# Minibinder variants against a DUF4336 domain-containing protein from Myxococcota

Target sequence: MTTTAAGWTIIDEDAGVLSLPYTYGKDGKSNCFAAKLPSGGVLLVSPPSRVSDEAVAELEAIGPIEAIVANNGFHYLGVDRWQKRFPKARSYAAPGAIARIAKRSTKPLSFEPLSALAGSLGDDVAVVEAPGSRHGETWVRAKIADGYAWYASDILTNLAALPKPFLPRTLFKLTKSGPGYSVFNLAVRFIFKDKGAGLGAMIREVGEYPPTVMVPAHGDILRGADLAEKTRGLLQAAL

Starting binder: MEEKKEQLFFIYLLELLILKDLLDNSGGSSFKSPEVEEEYEKAEEKVISFFFYFMDGNDIDFEELE

Predicted structure:
Amino acid sequence: MTTTAAGWTIIDEDAGVLSLPYTYGKDGKSNCFAAKLPSGGVLLVSPPSRVSDEAVAELEAIGPIEAIVANNGFHYLGVDRWQKRFPKARSYAAPGAIARIAKRSTKPLSFEPLSALAGSLGDDVAVVEAPGSRHGETWVRAKIADGYAWYASDILTNLAALPKPFLPRTLFKLTKSGPGYSVFNLAVRFIFKDKGAGLGAMIREVGEYPPTVMVPAHGDILRGADLAEKTRGLLQAAL
Amino acid sequence: MEEKKEQLFFIYLLELLILKDLLDNSGGSSFKSPEVEEEYEKAEEKVISFFFYFMDGNDIDFEELE
Repeated sequence: MTTTAAGWTIIDEDAGVLSLPYTYGKDGKSNCFAAKLPSGGVLLVSPPSRVSDEAVAELEAIGPIEAIVANNGFHYLGVDRWQKRFPKARSYAAPGAIARIAKRSTKPLSFEPLSALAGSLGDDVAVVEAPGSRHGETWVRAKIADGYAWYASDILTNLAALPKPFLPRTLFKLTKSGPGYSVFNLAVRFIFKDKGAGLGAMIREVGEYPPTVMVPAHGDILRGADLAEKTRGLLQAAL
Repeated sequence: MEEKKEQLFFIYLLELLILKDLLDNSGGSSFKSPEVEEEYEKAEEKVISFFFYFMDGNDIDFEELE
């Protein structure tokens, strides 16, 4: 995979699918996900709270910023900045995410439901609310040349290391929440009302829309021909 | 300082587990307790922020999170 001068990973150039790592808060790290829409505009998921002007310019070269998605009630910290910078862009989130953001945000943020975005996605891009989630957990898939690129939100992670302190390290290890490619079992336990519904739906979609690239909200991007099999196995074991 | 944050994490995690048990066991009816849901969301915010703190090394202000 090719990295641009400003840091975008080009997942599929022809499909216009990209990802960018960004920082939030003091030292937090997440990934955003971008995909070109049939209109020629750009869908941006988990908008970066901090981003260089060069990175924004590279994204705009793909197309105008049209849709901004908060992929759950936690990944909204960058939305205010992107709404102000791109006032013509419309913002979307699942109803549970909208509700949580309204309670927790110190800034007035405005969102439309994901159902209002559905007509703009075409056949090759999907933005899917996980059934049974408390806060509108949302994954994204985009058709690419060799399969699908997925944005896993907080359901799957790819952490290089476990936490250093003994107690959290032990909890992450015992729940199989890392290191490496895993279901974020520790978080999934609490952010779902019905984990079985959410993971079951994801398993079905992995079968129908097999990932060859996976972008977790936290951790490194994965690519591989066997990624669909690995992903299904991780999701089945977490049920 | 890290020891205090681990102690707070443990306390909030225990609270969240208790609240989850209350929600799961009270959910057999057609009605939910809004008070228990609100307390769950407050505890959840703190615990999820601790997951990110430990994972990413963030310095999160718990008074800001409530």

All structures and effects described here are unverified predictions from a model, not measurements.

## F9H/L17Q

The F9H/L17Q variant was predicted to bind far less tightly than the parent sequence, at this point the starting binder. In the binder's first helix, Phe9 had rested against the target's Leu167 and Leu171, and Leu17 against its Phe190. The model could not place the variant reliably, plausibly because polar side chains suited these greasy surfaces poorly.

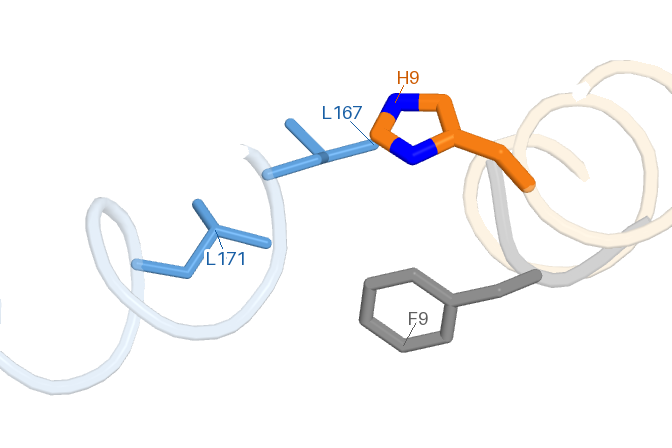
F9H overlaid on the parent's pose near target Leu167 and Leu171, with the old side chain gray, the new one orange and target residues blue. Dashes in these pictures mark polar contacts in a single prediction; the text goes by what most predictions agree on, which may be fewer bonds.

## L16M/L23Y

The predicted interface of L16M/L23Y was much worse than the parent's. Leu16, also in the first helix, had lain against the target's Phe190, while Leu23 only grazed its Arg134. Both replacements kept substantial hydrophobic character, and without a dependable pose the contacts could not explain the loss.

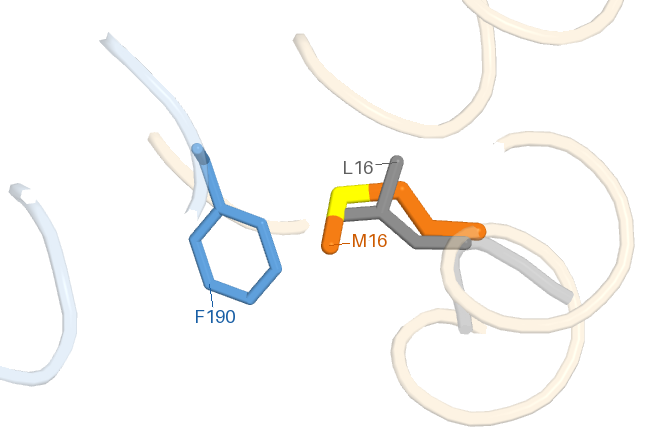
L16M beside target Phe190.

## Y40N/G57A/D59M

Against Y40N/G57A/D59M, the parent remained by far the better predicted binder. Tyr40, in the second helix, had leaned on the target's Arg134 and hydrogen-bonded to the backbone of its Phe190. In the following loop, Gly57 had brushed target Asp27, and Asp59 had formed a salt bridge with target Lys26. Asparagine lacks tyrosine's reach and methionine carries no charge, so both polar links were probably at risk, although no trustworthy pose emerged.

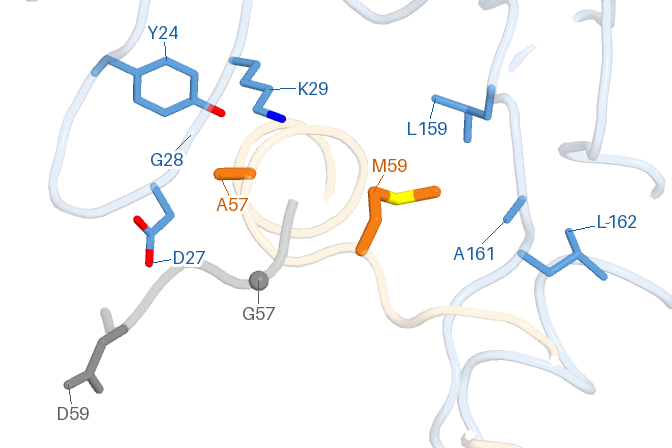
D59M and G57A overlaid on the parent's pose near target Tyr24, Asp27, Gly28 and Lys29.

## L13Y/S33G

Introduced into the parent, L13Y/S33G boosted predicted binding. Leu13 had reached only the target's Phe190, whereas Tyr13 also reached its Leu171, suggesting that a larger ring could span the two hydrophobic side chains. Position 33 made no lasting contact either way, though its contribution was not tested separately. Elsewhere, the binder's Asp56 gained a hydrogen bond to the backbone of target Lys29, and Phe9 left target Leu167. This variant became the parent sequence.

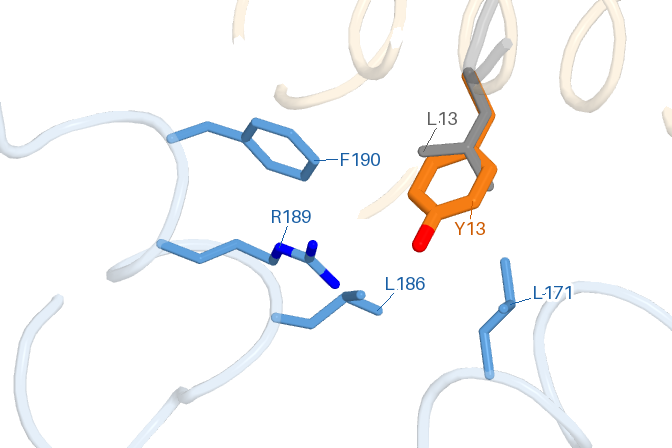
L13Y among target Leu171, Leu186, Arg189 and Phe190.

## L17A/Y40F/D56A

For this binder, L17A/Y40F/D56A severely hindered predicted binding. Alanine trimmed the side chain that Leu17 had laid on target Phe190, and phenylalanine lacked the hydroxyl that Tyr40 offered to that residue's backbone. Asp56, at the end of the second helix, lost the carboxylate it had held by target Gly28 and Lys29. The variant had no credible pose, and any of these losses could have mattered.

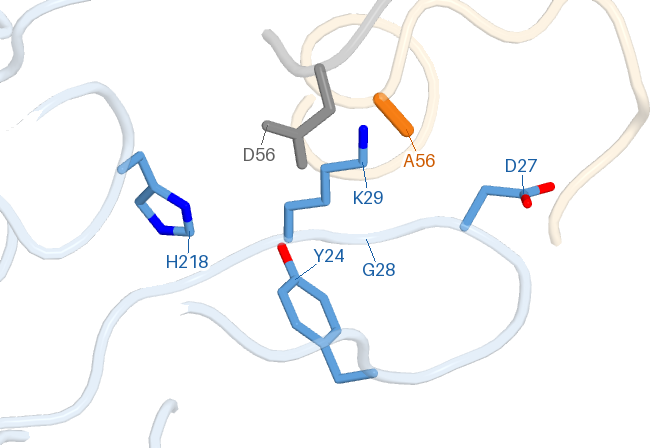
D56A near target Tyr24, Gly28, Lys29 and His218.

## P34K/Y40F/D56G

The P34K/Y40F/D56G variant was expected to bind much more weakly than the parent. Position 34 stayed clear of the target. Phe40 touched target Arg134 and Phe190 but could not make tyrosine's hydrogen bond, while Gly56 traded the bond to target Lys29 for a backbone-to-backbone bond with Gly28. The binder's Lys20 also lost its bond to the backbone of target Arg189, and Glu37 its salt bridge with target Arg134, suggesting a loosened polar network.

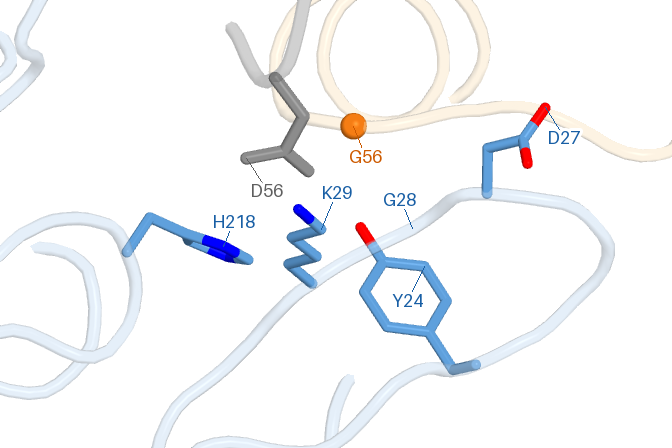
D56G near target Tyr24, Gly28, Lys29 and His218.

## L16Y/E41D/N58Q

The modelled interface of L16Y/E41D/N58Q fell far below the parent's. Leu16 had touched target Phe190, Glu41 had paired with target Lys103 and lain against His135, and the loop residue Asn58 had bonded to the backbone of target Asp27. Adding bulk at 16, shortening 41 or lengthening 58 may have spoiled the fit, but the pose was too uncertain to tell.

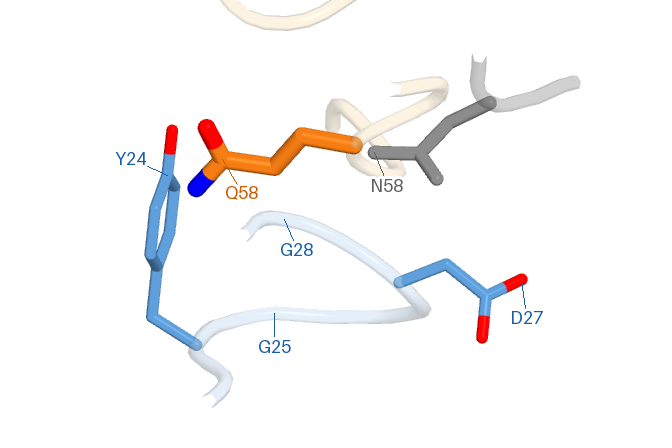
N58Q overlaid on the parent's pose near target Tyr24, Gly25, Asp27 and Gly28.

## F10I/Y40F

Compared with F10I/Y40F, the parent was still the better predicted binder. Ile10 kept the contact that Phe10 had made with target Leu167. Phe40 again lacked the hydrogen bond to the backbone of target Phe190, and the same polar links from the binder's Lys20 and Glu37 disappeared. That recurrence pointed toward the missing hydroxyl, although Y40F was not tested alone.

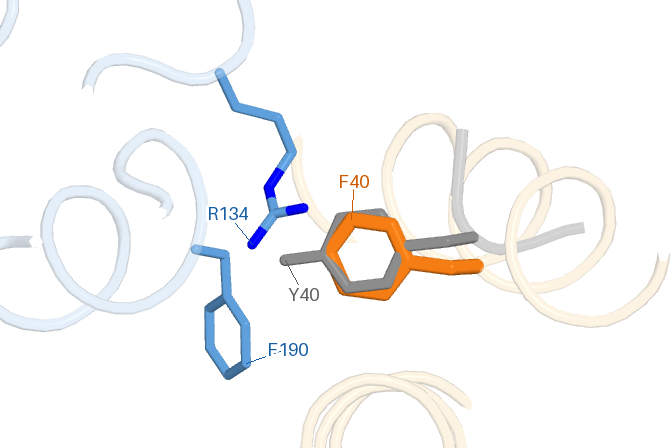
Y40F beside target Arg134 and Phe190.

## F10I/Y13L/I48V

Placed in the parent, F10I/Y13L/I48V impaired predicted binding. Ile10 still met target Leu167, but returning to Leu13 gave up target Leu171. In the second helix, Ile48 had touched the target's Phe74, Ala187 and Ile191, whereas the shorter Val48 reached only Phe74. Smaller side chains probably covered less of the target's hydrophobic surface.

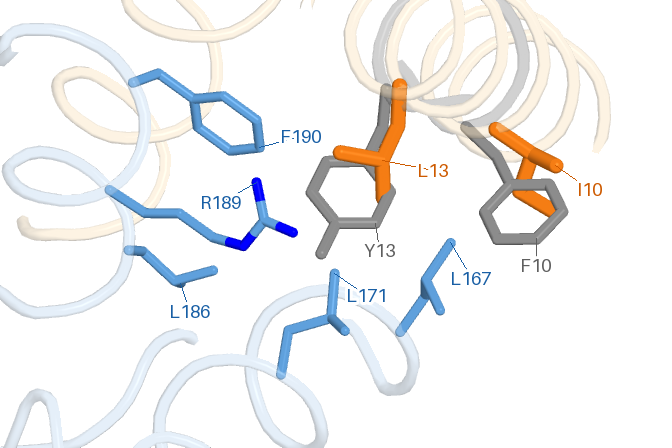
Y13L and F10I near target Leu167, Leu171, Leu186 and Phe190.

## M1N/E44F/F51I

M1N/E44F/F51I greatly helped predicted binding. Glu44, midway along the second helix, had touched and hydrogen-bonded to target His135. Phe44 gave up that bond but nestled among the target's Phe74, His135, Phe190 and Ile191, a largely nonpolar setting that plausibly suited a ring better than a charge.

Ile51 kept target Phe184 and Leu186 but lost Phe51's contacts with Phe172, Ala187 and Phe190, and position 1 stayed off the interface. The binder's Glu41 also switched its salt bridge from target Lys103 to Arg134. Phe44 seemed the likeliest source of the gain, although no variant isolated it. All three replacements were carried into the new parent sequence.

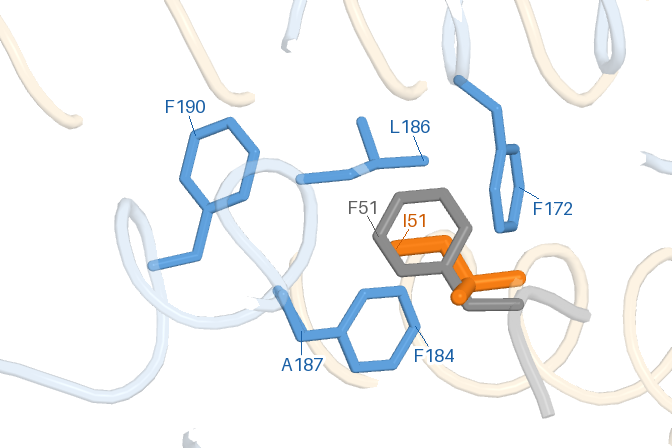
F51I among target Phe172, Phe184, Leu186, Ala187 and Phe190.

## E37D/I48A/N58V

The E37D/I48A/N58V variant was predicted to bind less tightly than the parent. Asp37 preserved the salt bridge with target Arg134, and Ala48 still touched target Phe74, though with less side chain to bury. Val58 kept Asn58's contact with target Tyr24 but lost Gly28. Thinner packing was a possible cause, but the contacts changed little.

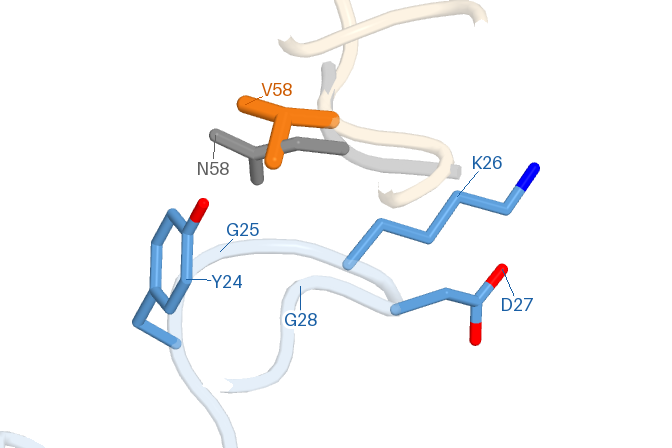
N58V beside the target loop from Tyr24 to Gly28.

## L17I/K20Q

The computed interface of L17I/K20Q was worse than the parent's. Ile17 retained Leu17's contacts with target Arg189 and Phe190. Lys20 had lain along both residues and bonded to the backbone of target Phe192, while Gln20 only skimmed the surface. The binder's Glu37 and Glu41 also lost their salt bridges with target Arg134. Lysine's reach may have been worth more than relieving its repulsion with that arginine.

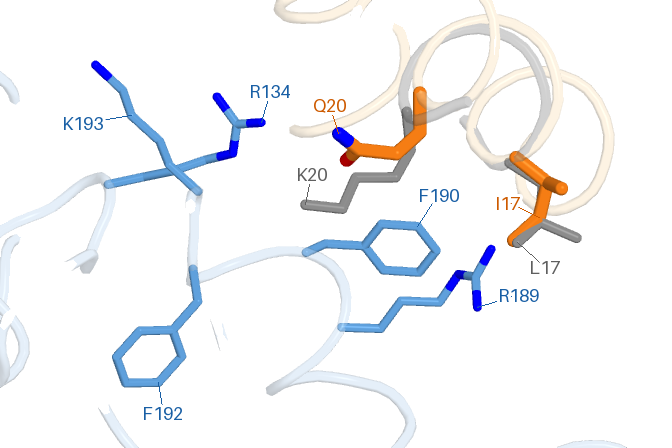
K20Q and L17I near target Arg134, Arg189, Phe190 and Phe192.

## K20Q/F52Q/N58V

Set against K20Q/F52Q/N58V, the parent was the far stronger predicted binder. Gln20 touched target Phe190 but lacked lysine's backbone bond, and Val58 again lost target Gly28. Phe52, late in the second helix, had sat against the target's Phe184 and His218, whereas Gln52 merely grazed its Tyr24. Losing that aromatic packing probably added to the damage.

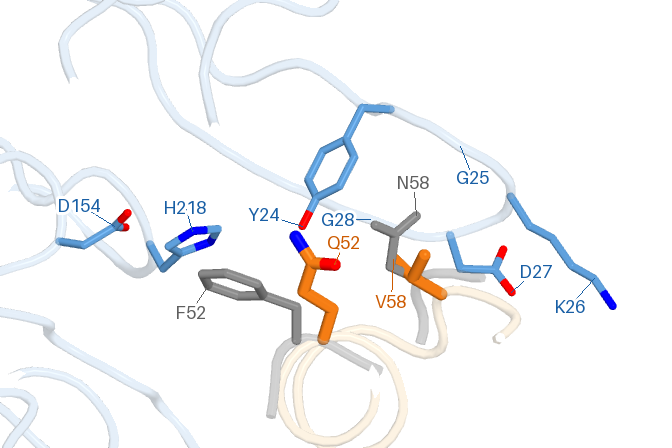
N58V and F52Q near target Tyr24, Gly28, Asp154 and His218.

## K5L/K20Q/N58V

Swapped into the parent, K5L/K20Q/N58V weakened predicted binding. Position 5 made no stable contact before or after, Gln20 lacked the bond to target Phe192, and Val58 kept only target Tyr24. This variant shared two replacements with the previous one but retained Phe52 and lost less, supporting a role for that ring.

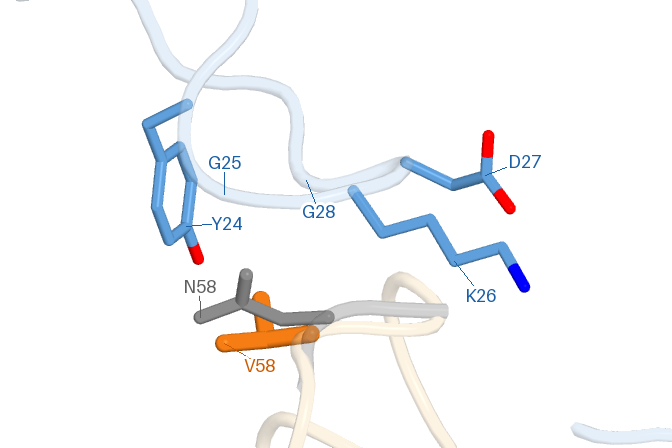
N58V next to target Tyr24, Lys26, Asp27 and Gly28.

## E45L/M55Y/G57A

For this binder, E45L/M55Y/G57A sharply hindered predicted binding. Leu45 reached target Phe74 but surrendered Glu45's salt bridges with target Arg100 and Arg104. Met55 had fitted among the target's Leu159, Phe172, Phe184 and His218. Tyr55 left the last two for Ala161, Leu162 and Pro163, bonding to the Ala161 backbone. Ala57 lost glycine's faint contact with target Asp27. The new contacts apparently could not compensate for the missing charge and methionine's flexible fit.

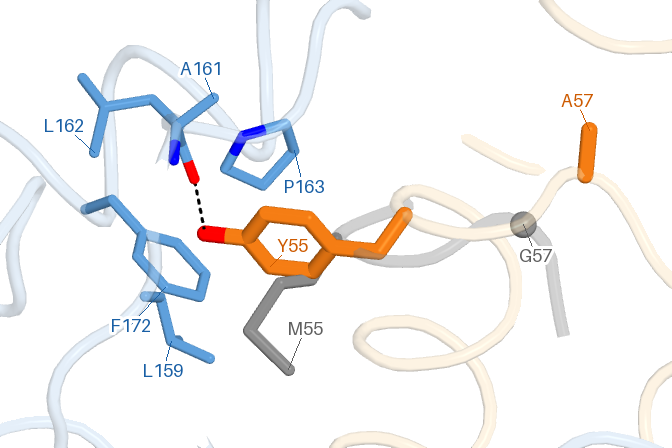
M55Y and G57A, with the parent overlaid on the new pose, near target Leu159, Ala161, Pro163 and Phe172.

## E37D/Y40F

The E37D/Y40F variant was expected to bind less well than the parent. This time the shorter Asp37 did not hold target Arg134, and Phe40 once more lacked the bond to the backbone of target Phe190. The binder's Glu41 lost Arg134 too. Since Asp37 had kept its bridge when Tyr40 was present, the tyrosine may have helped organize this region.

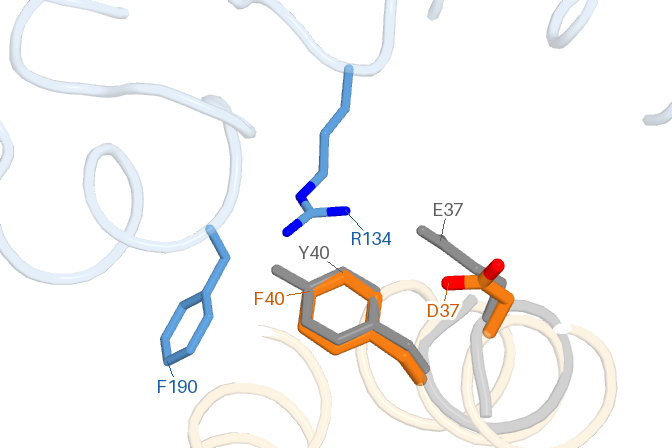
Y40F and E37D beside target Arg134 and Phe190.

## F10W/L23I/E41S

The predicted interface of F10W/L23I/E41S was poorer than the parent's. Phe10 had only brushed target Leu167 and Leu171, whereas Trp10 pressed against both, reached Thr170 and Leu174, and bonded to the Leu167 backbone. Ile23, like leucine, hardly met target Arg134. Ser41 lost glutamate's salt bridge with Arg134 and hydrogen bond to target His135, and the binder's Glu6 lost its bond to the backbone of target Phe166. These polar losses may have outweighed the extra packing.

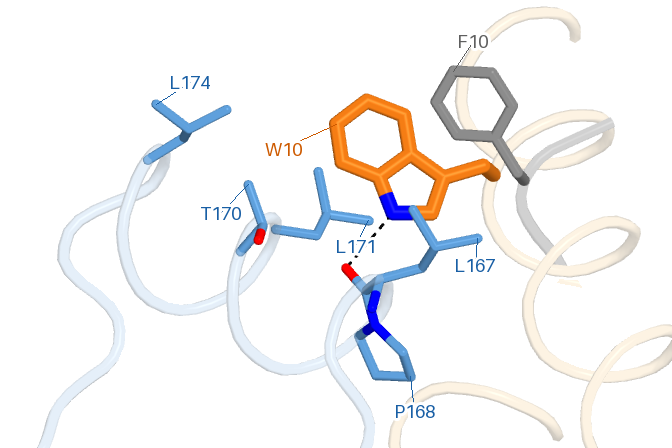
F10W among target Leu167, Pro168, Thr170, Leu171 and Leu174.

## What the target wants from a binder

The best design combined L13Y/S33G with M1N/E44F/F51I. It had a confidently modelled interface and was predicted to bind far better than the starting binder.

Final binder: NEEKKEQLFFIYYLELLILKDLLDNSGGSSFKGPEVEEEYEKAFEKVISFIFYFMDGNDIDFEELE

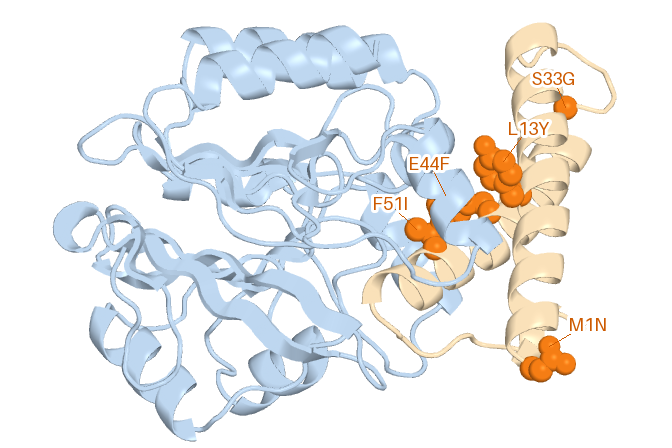
The final complex, with the target pale blue, the binder pale orange and side chains that differ from the start as orange spheres.

The predictions favored hydrophobic coverage around the target's Phe190, supplied by the binder's Tyr13, Leu16, Leu17 and Phe44, with Phe9 on target Leu171 and Ile48 on target Phe74. Further along, Ile51, Phe52 and the flexible Met55 covered the patch around target Phe184 and His218.

They also favored polar side chains long enough to reach their partners. The binder's Tyr40 and Lys20 bonded to the target backbone, Glu37 and Glu41 paired with target Arg134, and Glu45 with target Arg100 and Arg104. Asp56 and Asn58 met the region around target Tyr24 and Gly28.

The changes to avoid, by these predictions, were removing the hydroxyl at binder position 40, losing the lysine at 20 or the glutamates at 41 and 45, shrinking 13 or 48, making 9, 17 or 52 polar, and placing a bulky ring at 55. Because replacements always came in groups, each of these preferences remained an inference.